# Side-chain swaps in a minibinder against a RelE/ParE toxin

The target was a RelE/ParE family toxin from a type II toxin-antitoxin system of Dietzia, possibly just one domain of the protein.

Target sequence: MDVEYATKKLERTCNSSRLLKKEFGAPAGKAVEKRIVQLRTADCMDDLKYVTGKWHEMSGDLKGEWAAHLTPNWRIVVVPVGNDAVQVVRIEDYH

Starting binder, 83 residues: GEPVGMSLTVTYTDERGRRLTQSSRAEVRVSPNMSERELVVRAATAFAENGKDPRALENRSFRREFRRVVRRLVRALLRRLRR

The predicted pose of the binder on its target:
Amino acid sequence: MDVEYATKKLERTCNSSRLLKKEFGAPAGKAVEKRIVQLRTADCMDDLKYVTGKWHEMSGDLKGEWAAHLTPNWRIVVVPVGNDAVQVVRIEDYH
Amino acid sequence: GEPVGMSLTVTYTDERGRRLTQSSRAEVRVSPNMSERELVVRAATAFAENGKDPRALENRSFRREFRRVVRRLVRALLRRLRR
Repeated sequence: MDVEYATKKLERTCNSSRLLKKEFGAPAGKAVEKRIVQLRTADCMDDLKYVTGKWHEMSGDLKGEWAAHLTPNWRIVVVPVGNDAVQVVRIEDYH
Repeated sequence: GEPVGMSLTVTYTDERGRRLTQSSRAEVRVSPNMSERELVVRAATAFAENGKDPRALENRSFRREFRRVVRRLVRALLRRLRR
């Protein structure tokens, strides 16, 4: 799928190994790179159920968003855009 | 399932009309309950993670040819394993 970003900052950060490491540390930064490769390789969101990262569709008020694990506490959140694209919405720490 | 080694070569046309070739190698575990679709997704992801040019994955023409070649390899593998 094509990968889009909700903000220019996310786009710059997610496309830079250096900025990913600076912003999130080495383990989470490398995980973001891996999750983005998975998103580019997938044809649809349901494909992500077959890859690592514990991709899942969120429920309740967040229905329509999908999340994957980066580290035990960190998540990447995305939304489908049409049939052939996905937007990275946020990278967040779950306390 | 035991891991199965596969090699991939993709030839595609970039946005400037140049013909480019990318190669990758991966191992994929196959189980009795695994569908063709699941194996295609797992193999494609393994090849993509082992790839040395991540910019190729940004190209739609490459992704289309990449997935087509992976599907062909997986179908051939499944025919051999199910003899």

The site was a largely helical patch running from the target's Val37 to Val51, with Asp2 nearby. The binder's first helix lay against the target's Asp47, Tyr50 and Val51, its second against Arg40, and its third against Asp2, Thr41 and Asp43. Every structure and binding effect described here was predicted computationally, and none was measured.

## Design 1: Trp37, Gln38, Ala41 and Gln67

With tryptophan in place of Arg37, glutamine in place of Glu38 and Arg67, and alanine in place of Val41, the binder was expected to fall far behind the starting design. No reliable pose emerged. Both arginines had formed salt bridges to the target's Asp47, and Arg67 also to Asp43, so lost charge pairing was a plausible cause.

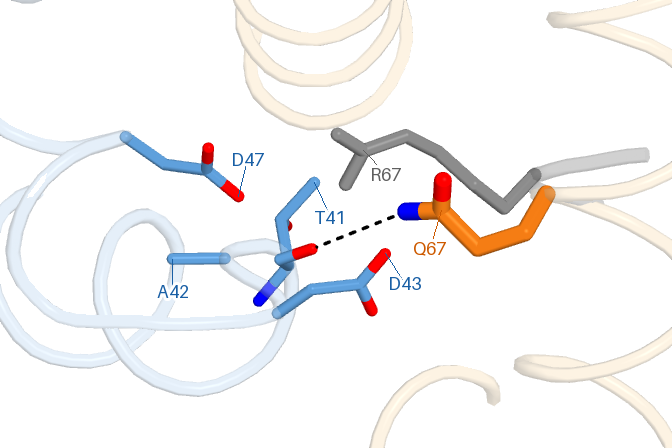
Glutamine in place of binder Arg67 near target Thr41, Asp43 and Asp47, with the old side chain gray, the new one orange and target residues blue. Throughout, dashed lines are the polar contacts of just the one model drawn; the text follows the consensus of the predictions, so the two can differ.

## Design 2: Arg44 and Arg58

With arginine in place of both Ala44 and Glu58, the binder was predicted to grip much less well. Arg44 gained salt bridges to the target's Asp43 and Asp47 and a hydrogen bond to its Thr41 backbone. Arg58 hydrogen-bonded to target Asn15, but put a positive charge beside target Arg40, formerly the glutamate's partner. That repulsion may have contributed.

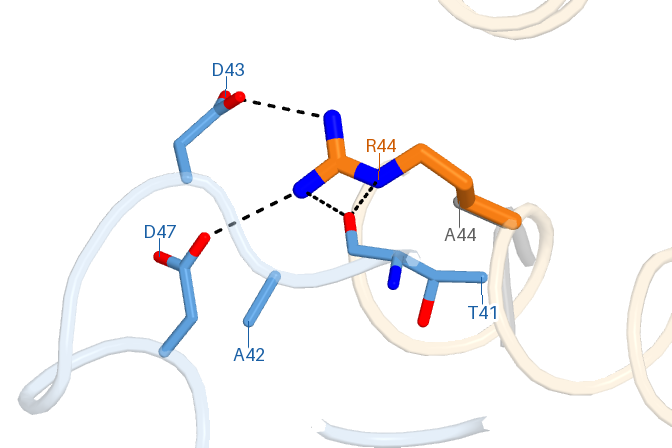
Arginine in place of binder Ala44, with target Thr41, Asp43 and Asp47.

## Design 3: Ala38, Met42, His57 and Pro60

When alanine in place of Glu38, methionine in place of Arg42, histidine in place of Leu57 and proline in place of Arg60 were modeled, the complex was strongly destabilized. The binder shifted, with His57 resting on the target's Val37 instead of Arg40. Proline gave up the salt bridge to target Asp2 and may also have strained the third helix.

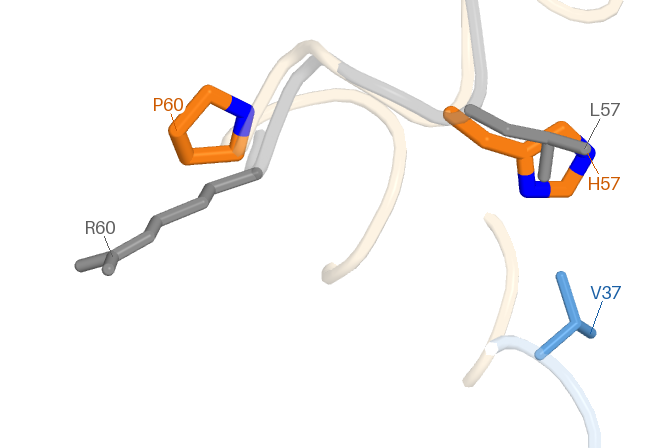
Histidine and proline in place of binder Leu57 and Arg60 near target Val37, with the old binder laid onto the new pose.

## Design 4: Trp37, Asp49, Met63 and His67

Next came tryptophan in place of Arg37, aspartate in place of Glu49, methionine in place of Arg63 and histidine in place of Arg67. Predicted affinity dropped sharply, and the binder could not be placed with confidence. The departing arginines had paired with the target's Asp2, Asp43 and Asp47, which again suggested a need for positive charge.

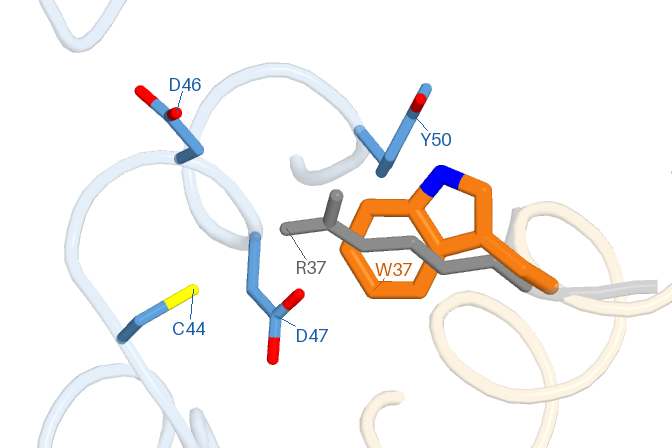
Tryptophan in place of binder Arg37 near target Asp46, Asp47 and Tyr50, with the variant laid onto the earlier pose.

## Design 5: Ile38 and Val57

With isoleucine in place of Glu38 and valine in place of Leu57, affinity was estimated to be lower than at the start. Ile38 packed against the target's Asp47 and Tyr50, but the binder shifted and its Val41 left both. Valine, shorter than leucine, no longer reached target Arg40.

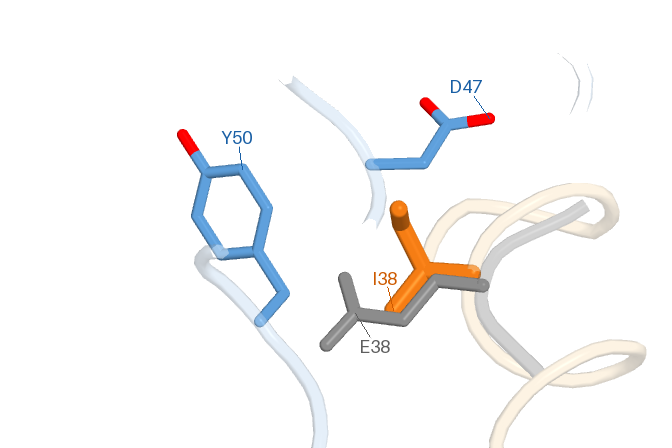
Isoleucine in place of binder Glu38 near target Asp47 and Tyr50, with the old binder laid onto the new pose.

## Design 6: Arg49 and Phe71

Arginine in place of Glu49 and phenylalanine in place of Arg71 made for a much weaker predicted binder. Glu49 had only grazed the target's Lys34, Val37 and Gln38, and neither new residue held a contact. Binder Arg42 left target Tyr50, but the contacts hardly explained so large a loss.

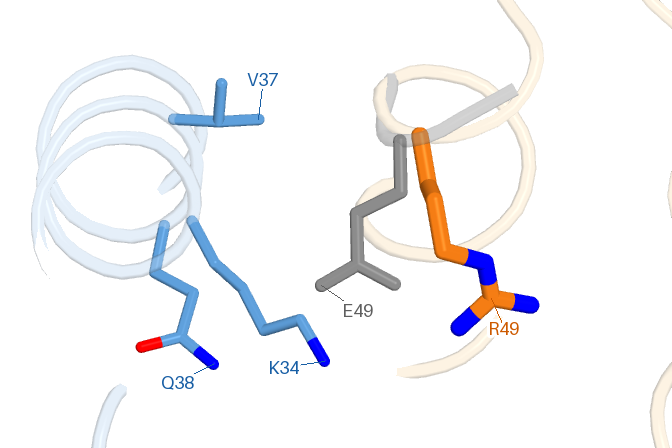
Arginine in place of binder Glu49, with target Lys34, Val37 and Gln38.

## Design 7: Gly38 and Phe41

With glycine in place of Glu38 and phenylalanine in place of Val41, the design was expected to trail far behind, and its pose was uncertain. Both original residues had rested on the target's Tyr50. Glycine offered no side chain and can loosen a helix, while phenylalanine may have been too bulky.

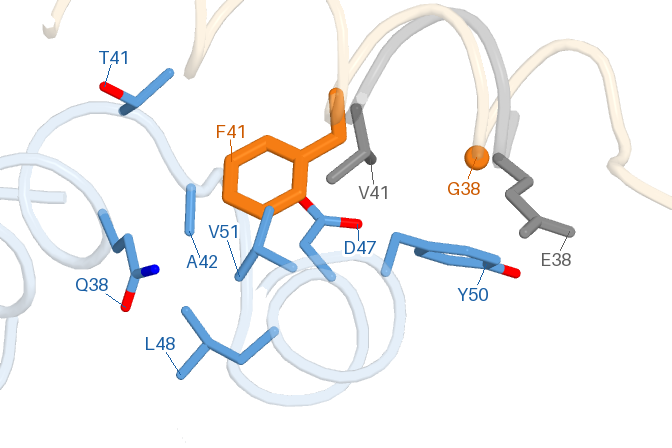
Phenylalanine and glycine in place of binder Val41 and Glu38, with target Asp47, Tyr50 and Val51.

## Design 8: Tyr60 and Leu63

With tyrosine in place of Arg60 and leucine in place of Arg63, the predicted grip was far poorer. Both arginines had formed salt bridges to the target's Asp2. Tyr60 still packed and hydrogen-bonded there, while Leu63 merely brushed target Arg40. Neutral contact was apparently a poor substitute for charge pairing.

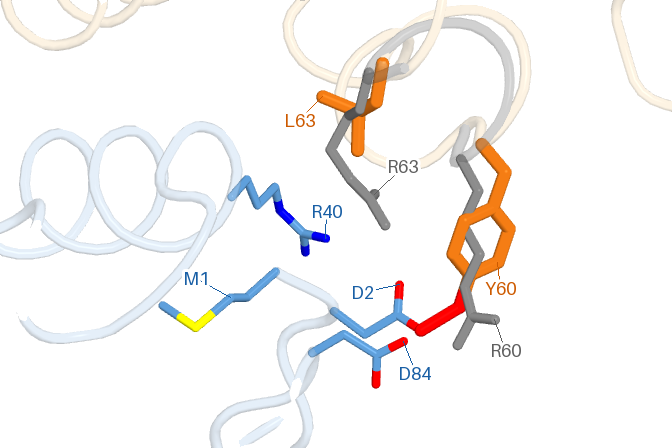
Tyrosine and leucine in place of binder Arg60 and Arg63, with target Asp2 and Arg40.

## Design 9: Val48 and Asn67

Valine in place of Ala48 and asparagine in place of Arg67 greatly destabilized the modeled complex. Asn67 hydrogen-bonded to the target's Asp43 but probably lacked the reach and charge to hold Thr41 and Asp47 too. Val48 packed on target Val37 and binder Arg71 paired with target Asp43, without making up the loss.

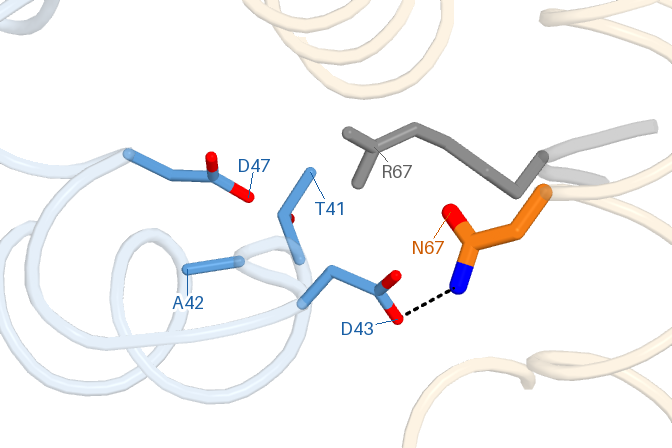
Asparagine in place of binder Arg67, with target Thr41, Asp43 and Asp47.

## Design 10: Ala41, Arg44, Val45 and Arg58

Then came alanine in place of Val41, valine in place of Thr45, and arginine in place of Ala44 and Glu58. Predicted affinity rose, making this the best design so far, and all four swaps were carried forward.

Ala41 kept contact with the target's Tyr50, Val45 packed against its Gln38 and Val51, and Arg44 paired with its Asp43. The binder's Arg44, Phe66 and Arg67 all packed around target Thr41, though Arg58 still faced the like charge of target Arg40.

The same arginine swaps had fared badly in design 2, so the difference lay with Ala41, Val45 or both. A smaller residue at 41 and a less polar one at 45 may have let the helix seat better.

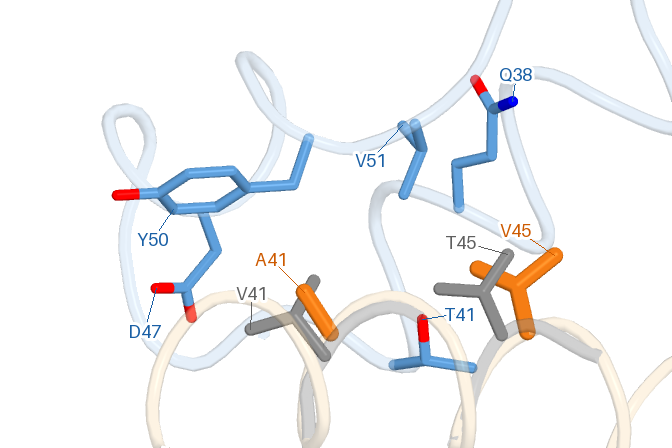
Alanine and valine in place of binder Val41 and Thr45, with target Gln38, Tyr50 and Val51.

## Design 11: Tyr44 and Arg57

With tyrosine in place of Arg44 and arginine in place of Leu57, estimated affinity was far below that of design 10, and no dependable pose was found. Both old residues had packed on the target's Thr41. Tyrosine could not form the salt bridge to target Asp43, and Arg57 may have crowded more positive charge near target Arg40.

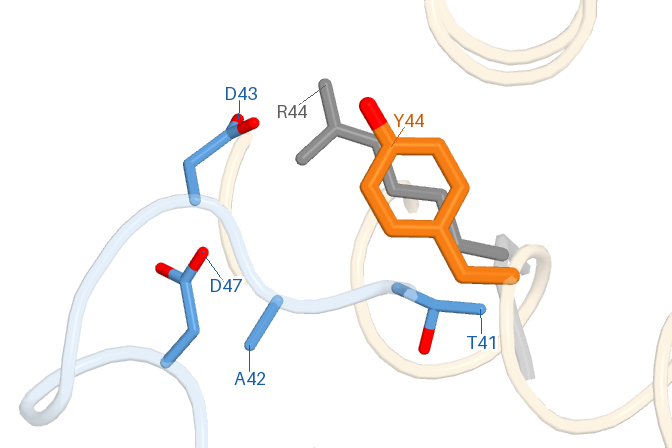
Tyrosine in place of binder Arg44, with target Thr41, Asp43 and Asp47.

## Design 12: Gln37, Ser44, Tyr57 and Gln63

Glutamine in place of Arg37 and Arg63, serine in place of Arg44 and tyrosine in place of Leu57 left the binder predicted to be much less potent than design 10. Gln37 held the target's Asp47 by a hydrogen bond, but the other new residues only skimmed the surface. The loss of salt bridges to target Asp2, Asp43 and Asp47 probably mattered.

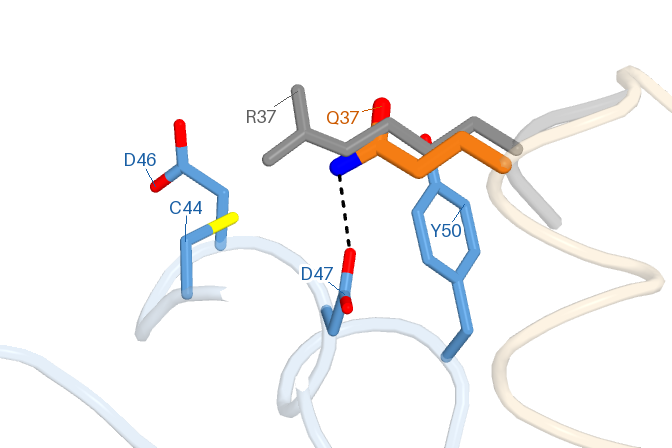
Glutamine in place of binder Arg37, with target Asp46, Asp47 and Tyr50.

## Design 13: Asp38 and Lys42

With aspartate in place of Glu38 and lysine in place of Arg42, the design was expected to come out behind the best design so far. Both swaps conserved charge. Asp38 still rested on the target's Tyr50, and Lys42 hydrogen-bonded to that residue's backbone. However, binder Arg44 and Arg67 stopped packing on target Thr41, which may have cost more.

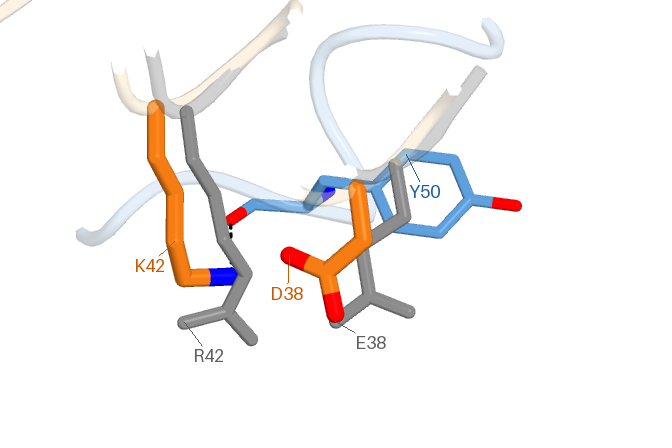
Aspartate and lysine in place of binder Glu38 and Arg42, with target Tyr50.

## Design 14: His42, Ala44, Met63 and Tyr67

With histidine in place of Arg42, alanine in place of Arg44, methionine in place of Arg63 and tyrosine in place of Arg67, the computed grip weakened greatly. His42 and Tyr67 hydrogen-bonded to the target backbone at Tyr50 and Thr41, respectively. These bonds apparently could not offset the salt bridges lost at target Asp2 and Asp43.

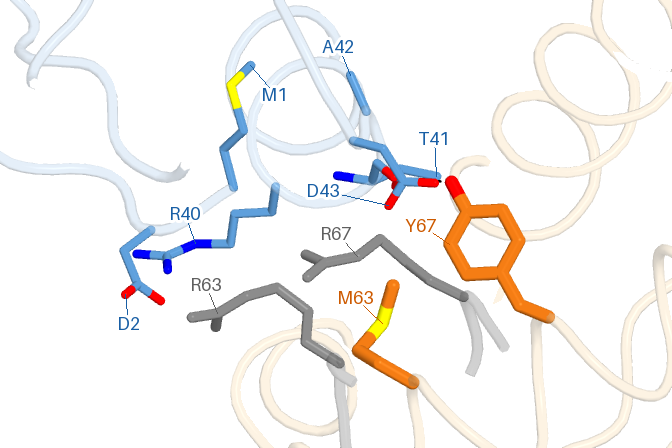
Tyrosine and methionine in place of binder Arg67 and Arg63, with target Asp2, Arg40, Thr41 and Asp43.

## Design 15: Val38, Leu44, Gln57 and Lys60

When valine in place of Glu38, leucine in place of Arg44, glutamine in place of Leu57 and lysine in place of Arg60 were modeled, the complex was severely destabilized and had no trustworthy pose. Lysine preserved the charge that had faced the target's Asp2, whereas leucine could not pair with its Asp43. No single swap could be blamed.

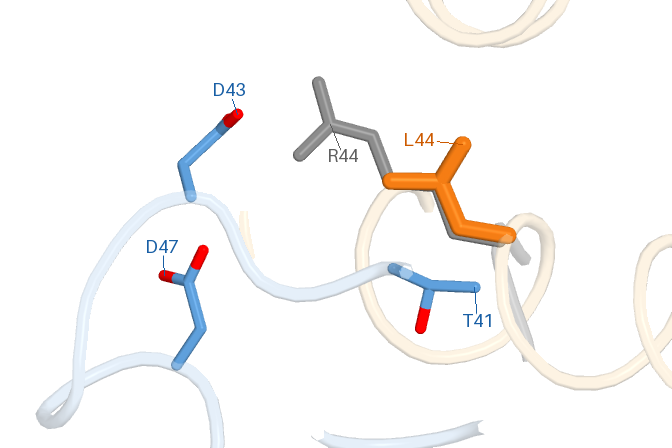
Leucine in place of binder Arg44, with target Thr41, Asp43 and Asp47.

## Design 16: Met35 and Tyr42

Methionine in place of Ser35 and tyrosine in place of Arg42 lowered predicted affinity steeply. The old residues had lightly touched the target's Tyr50, and the new ones made no lasting contact. The damage seemed indirect: binder Arg44 and Arg67 lost their packing on target Thr41, and binder Arg71 its salt bridge to target Asp43.

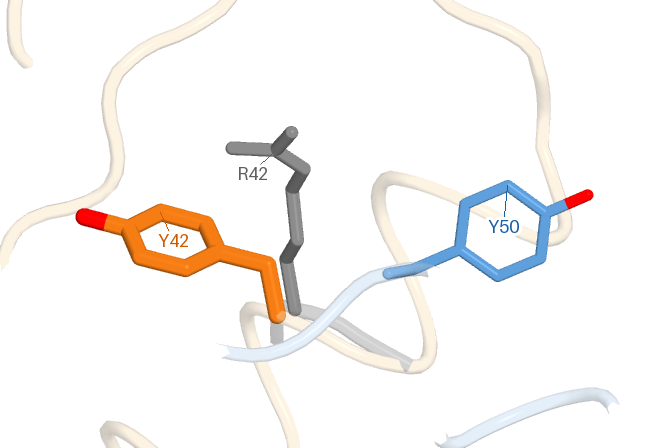
Tyrosine in place of binder Arg42, with target Tyr50.

## Design 17: Asp31 and Ser54

With aspartate in place of Ser31 and serine in place of Pro54, affinity was estimated to be higher than that of design 10. Both swaps were kept in the new best design so far.

Asp31, in a loop, made no steady contact, and Ser54 only brushed the target's Val37. Elsewhere, binder Arg44 and Arg67 gained hydrogen bonds to the target backbone at Thr41 and Ala42, respectively, while binder Val45 left target Gln38. Removing proline may have relaxed the second helix, but neither swap was tested alone.

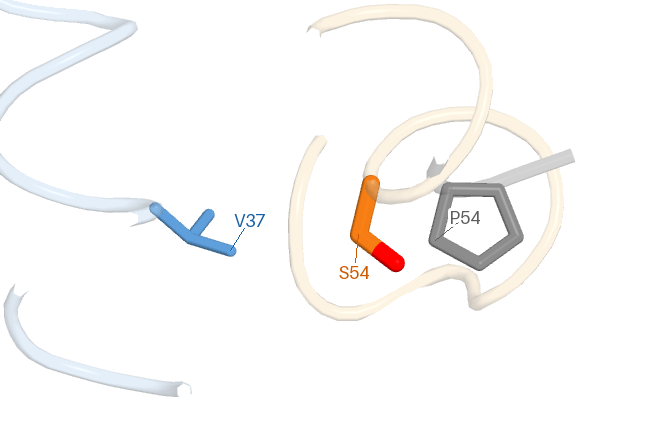
Serine in place of binder Pro54, with target Val37.

## Design 18: Tyr44 and Ile63

Tyrosine in place of Arg44 and isoleucine in place of Arg63 were predicted to make the binder far less potent than design 17, and no convincing pose remained. Arg44 had held the target's Thr41 and Asp43, and Arg63 its Asp2. Any relief of repulsion between binder Arg63 and target Arg40 was apparently outweighed.

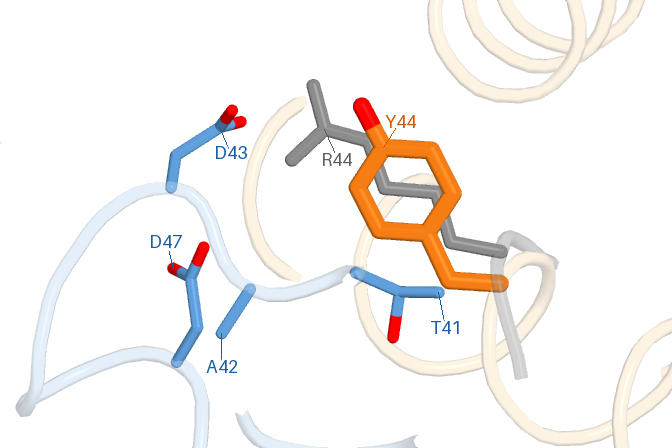
Tyrosine in place of binder Arg44, with target Thr41, Ala42 and Asp43.

## Design 19: Ile28, Phe44, Glu51 and Ile73

With isoleucine in place of Val28 and Leu73, phenylalanine in place of Arg44 and glutamate in place of Gly51, the design was expected to fall well behind design 17. Phe44 still packed on the target's Thr41 but lost the backbone hydrogen bond and the salt bridge to target Asp43. That was the likeliest cause, although the other swaps, which made no steady contact, could have affected the fold.

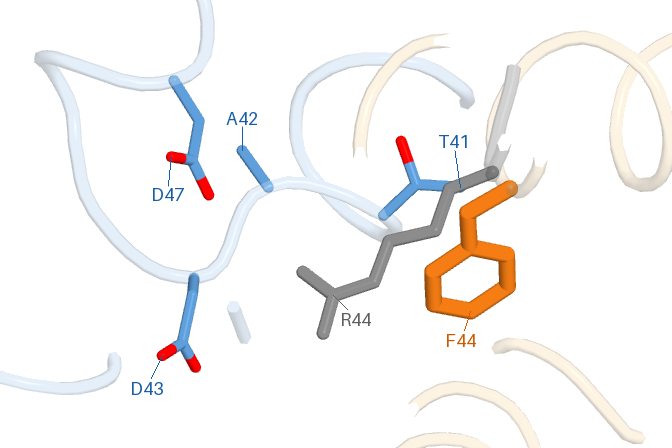
Phenylalanine in place of binder Arg44, with target Thr41, Ala42 and Asp43.

## The final binder

Design 17 was the best overall, with a confidently modeled interface and predicted binding far better than at the start. It carried Asp31, Ala41, Arg44, Val45, Ser54 and Arg58.

Final sequence: GEPVGMSLTVTYTDERGRRLTQSSRAEVRVDPNMSERELVARARVAFAENGKDSRALRNRSFRREFRRVVRRLVRALLRRLRR

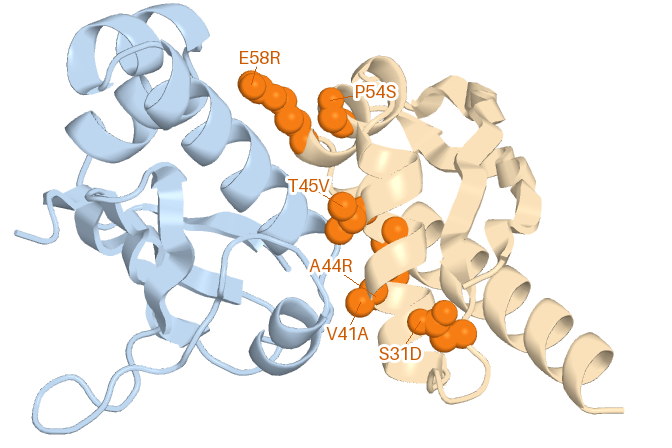
The whole final complex, with the target pale blue, the binder pale orange and side chains that differ from the start as orange spheres.

## What this target wanted

The predictions favored arginines facing the target's aspartates: binder Arg37 at Asp47, Arg44 and Arg67 at Asp43, and Arg60 and Arg63 at Asp2. Arg44 and Arg67 also packed on target Thr41 and hydrogen-bonded to the nearby backbone, a combination suited to arginine's long chain and charged tip.

Around the target's Tyr50 and Val51, the favored arrangement was binder Glu38 with compact, nonpolar Ala41 and Val45. Binder Leu57 supplied packing against target Arg40. Arg58 was tolerated beside that like charge, but was never shown to help.

The predictions argued against trading the interface arginines for neutral or aromatic residues, even ones that still packed or hydrogen-bonded. Designs that replaced binder Glu38, Arg42 or Leu57 also fell behind. Since every design combined swaps, these preferences were clearer for groups of positions than for any single residue.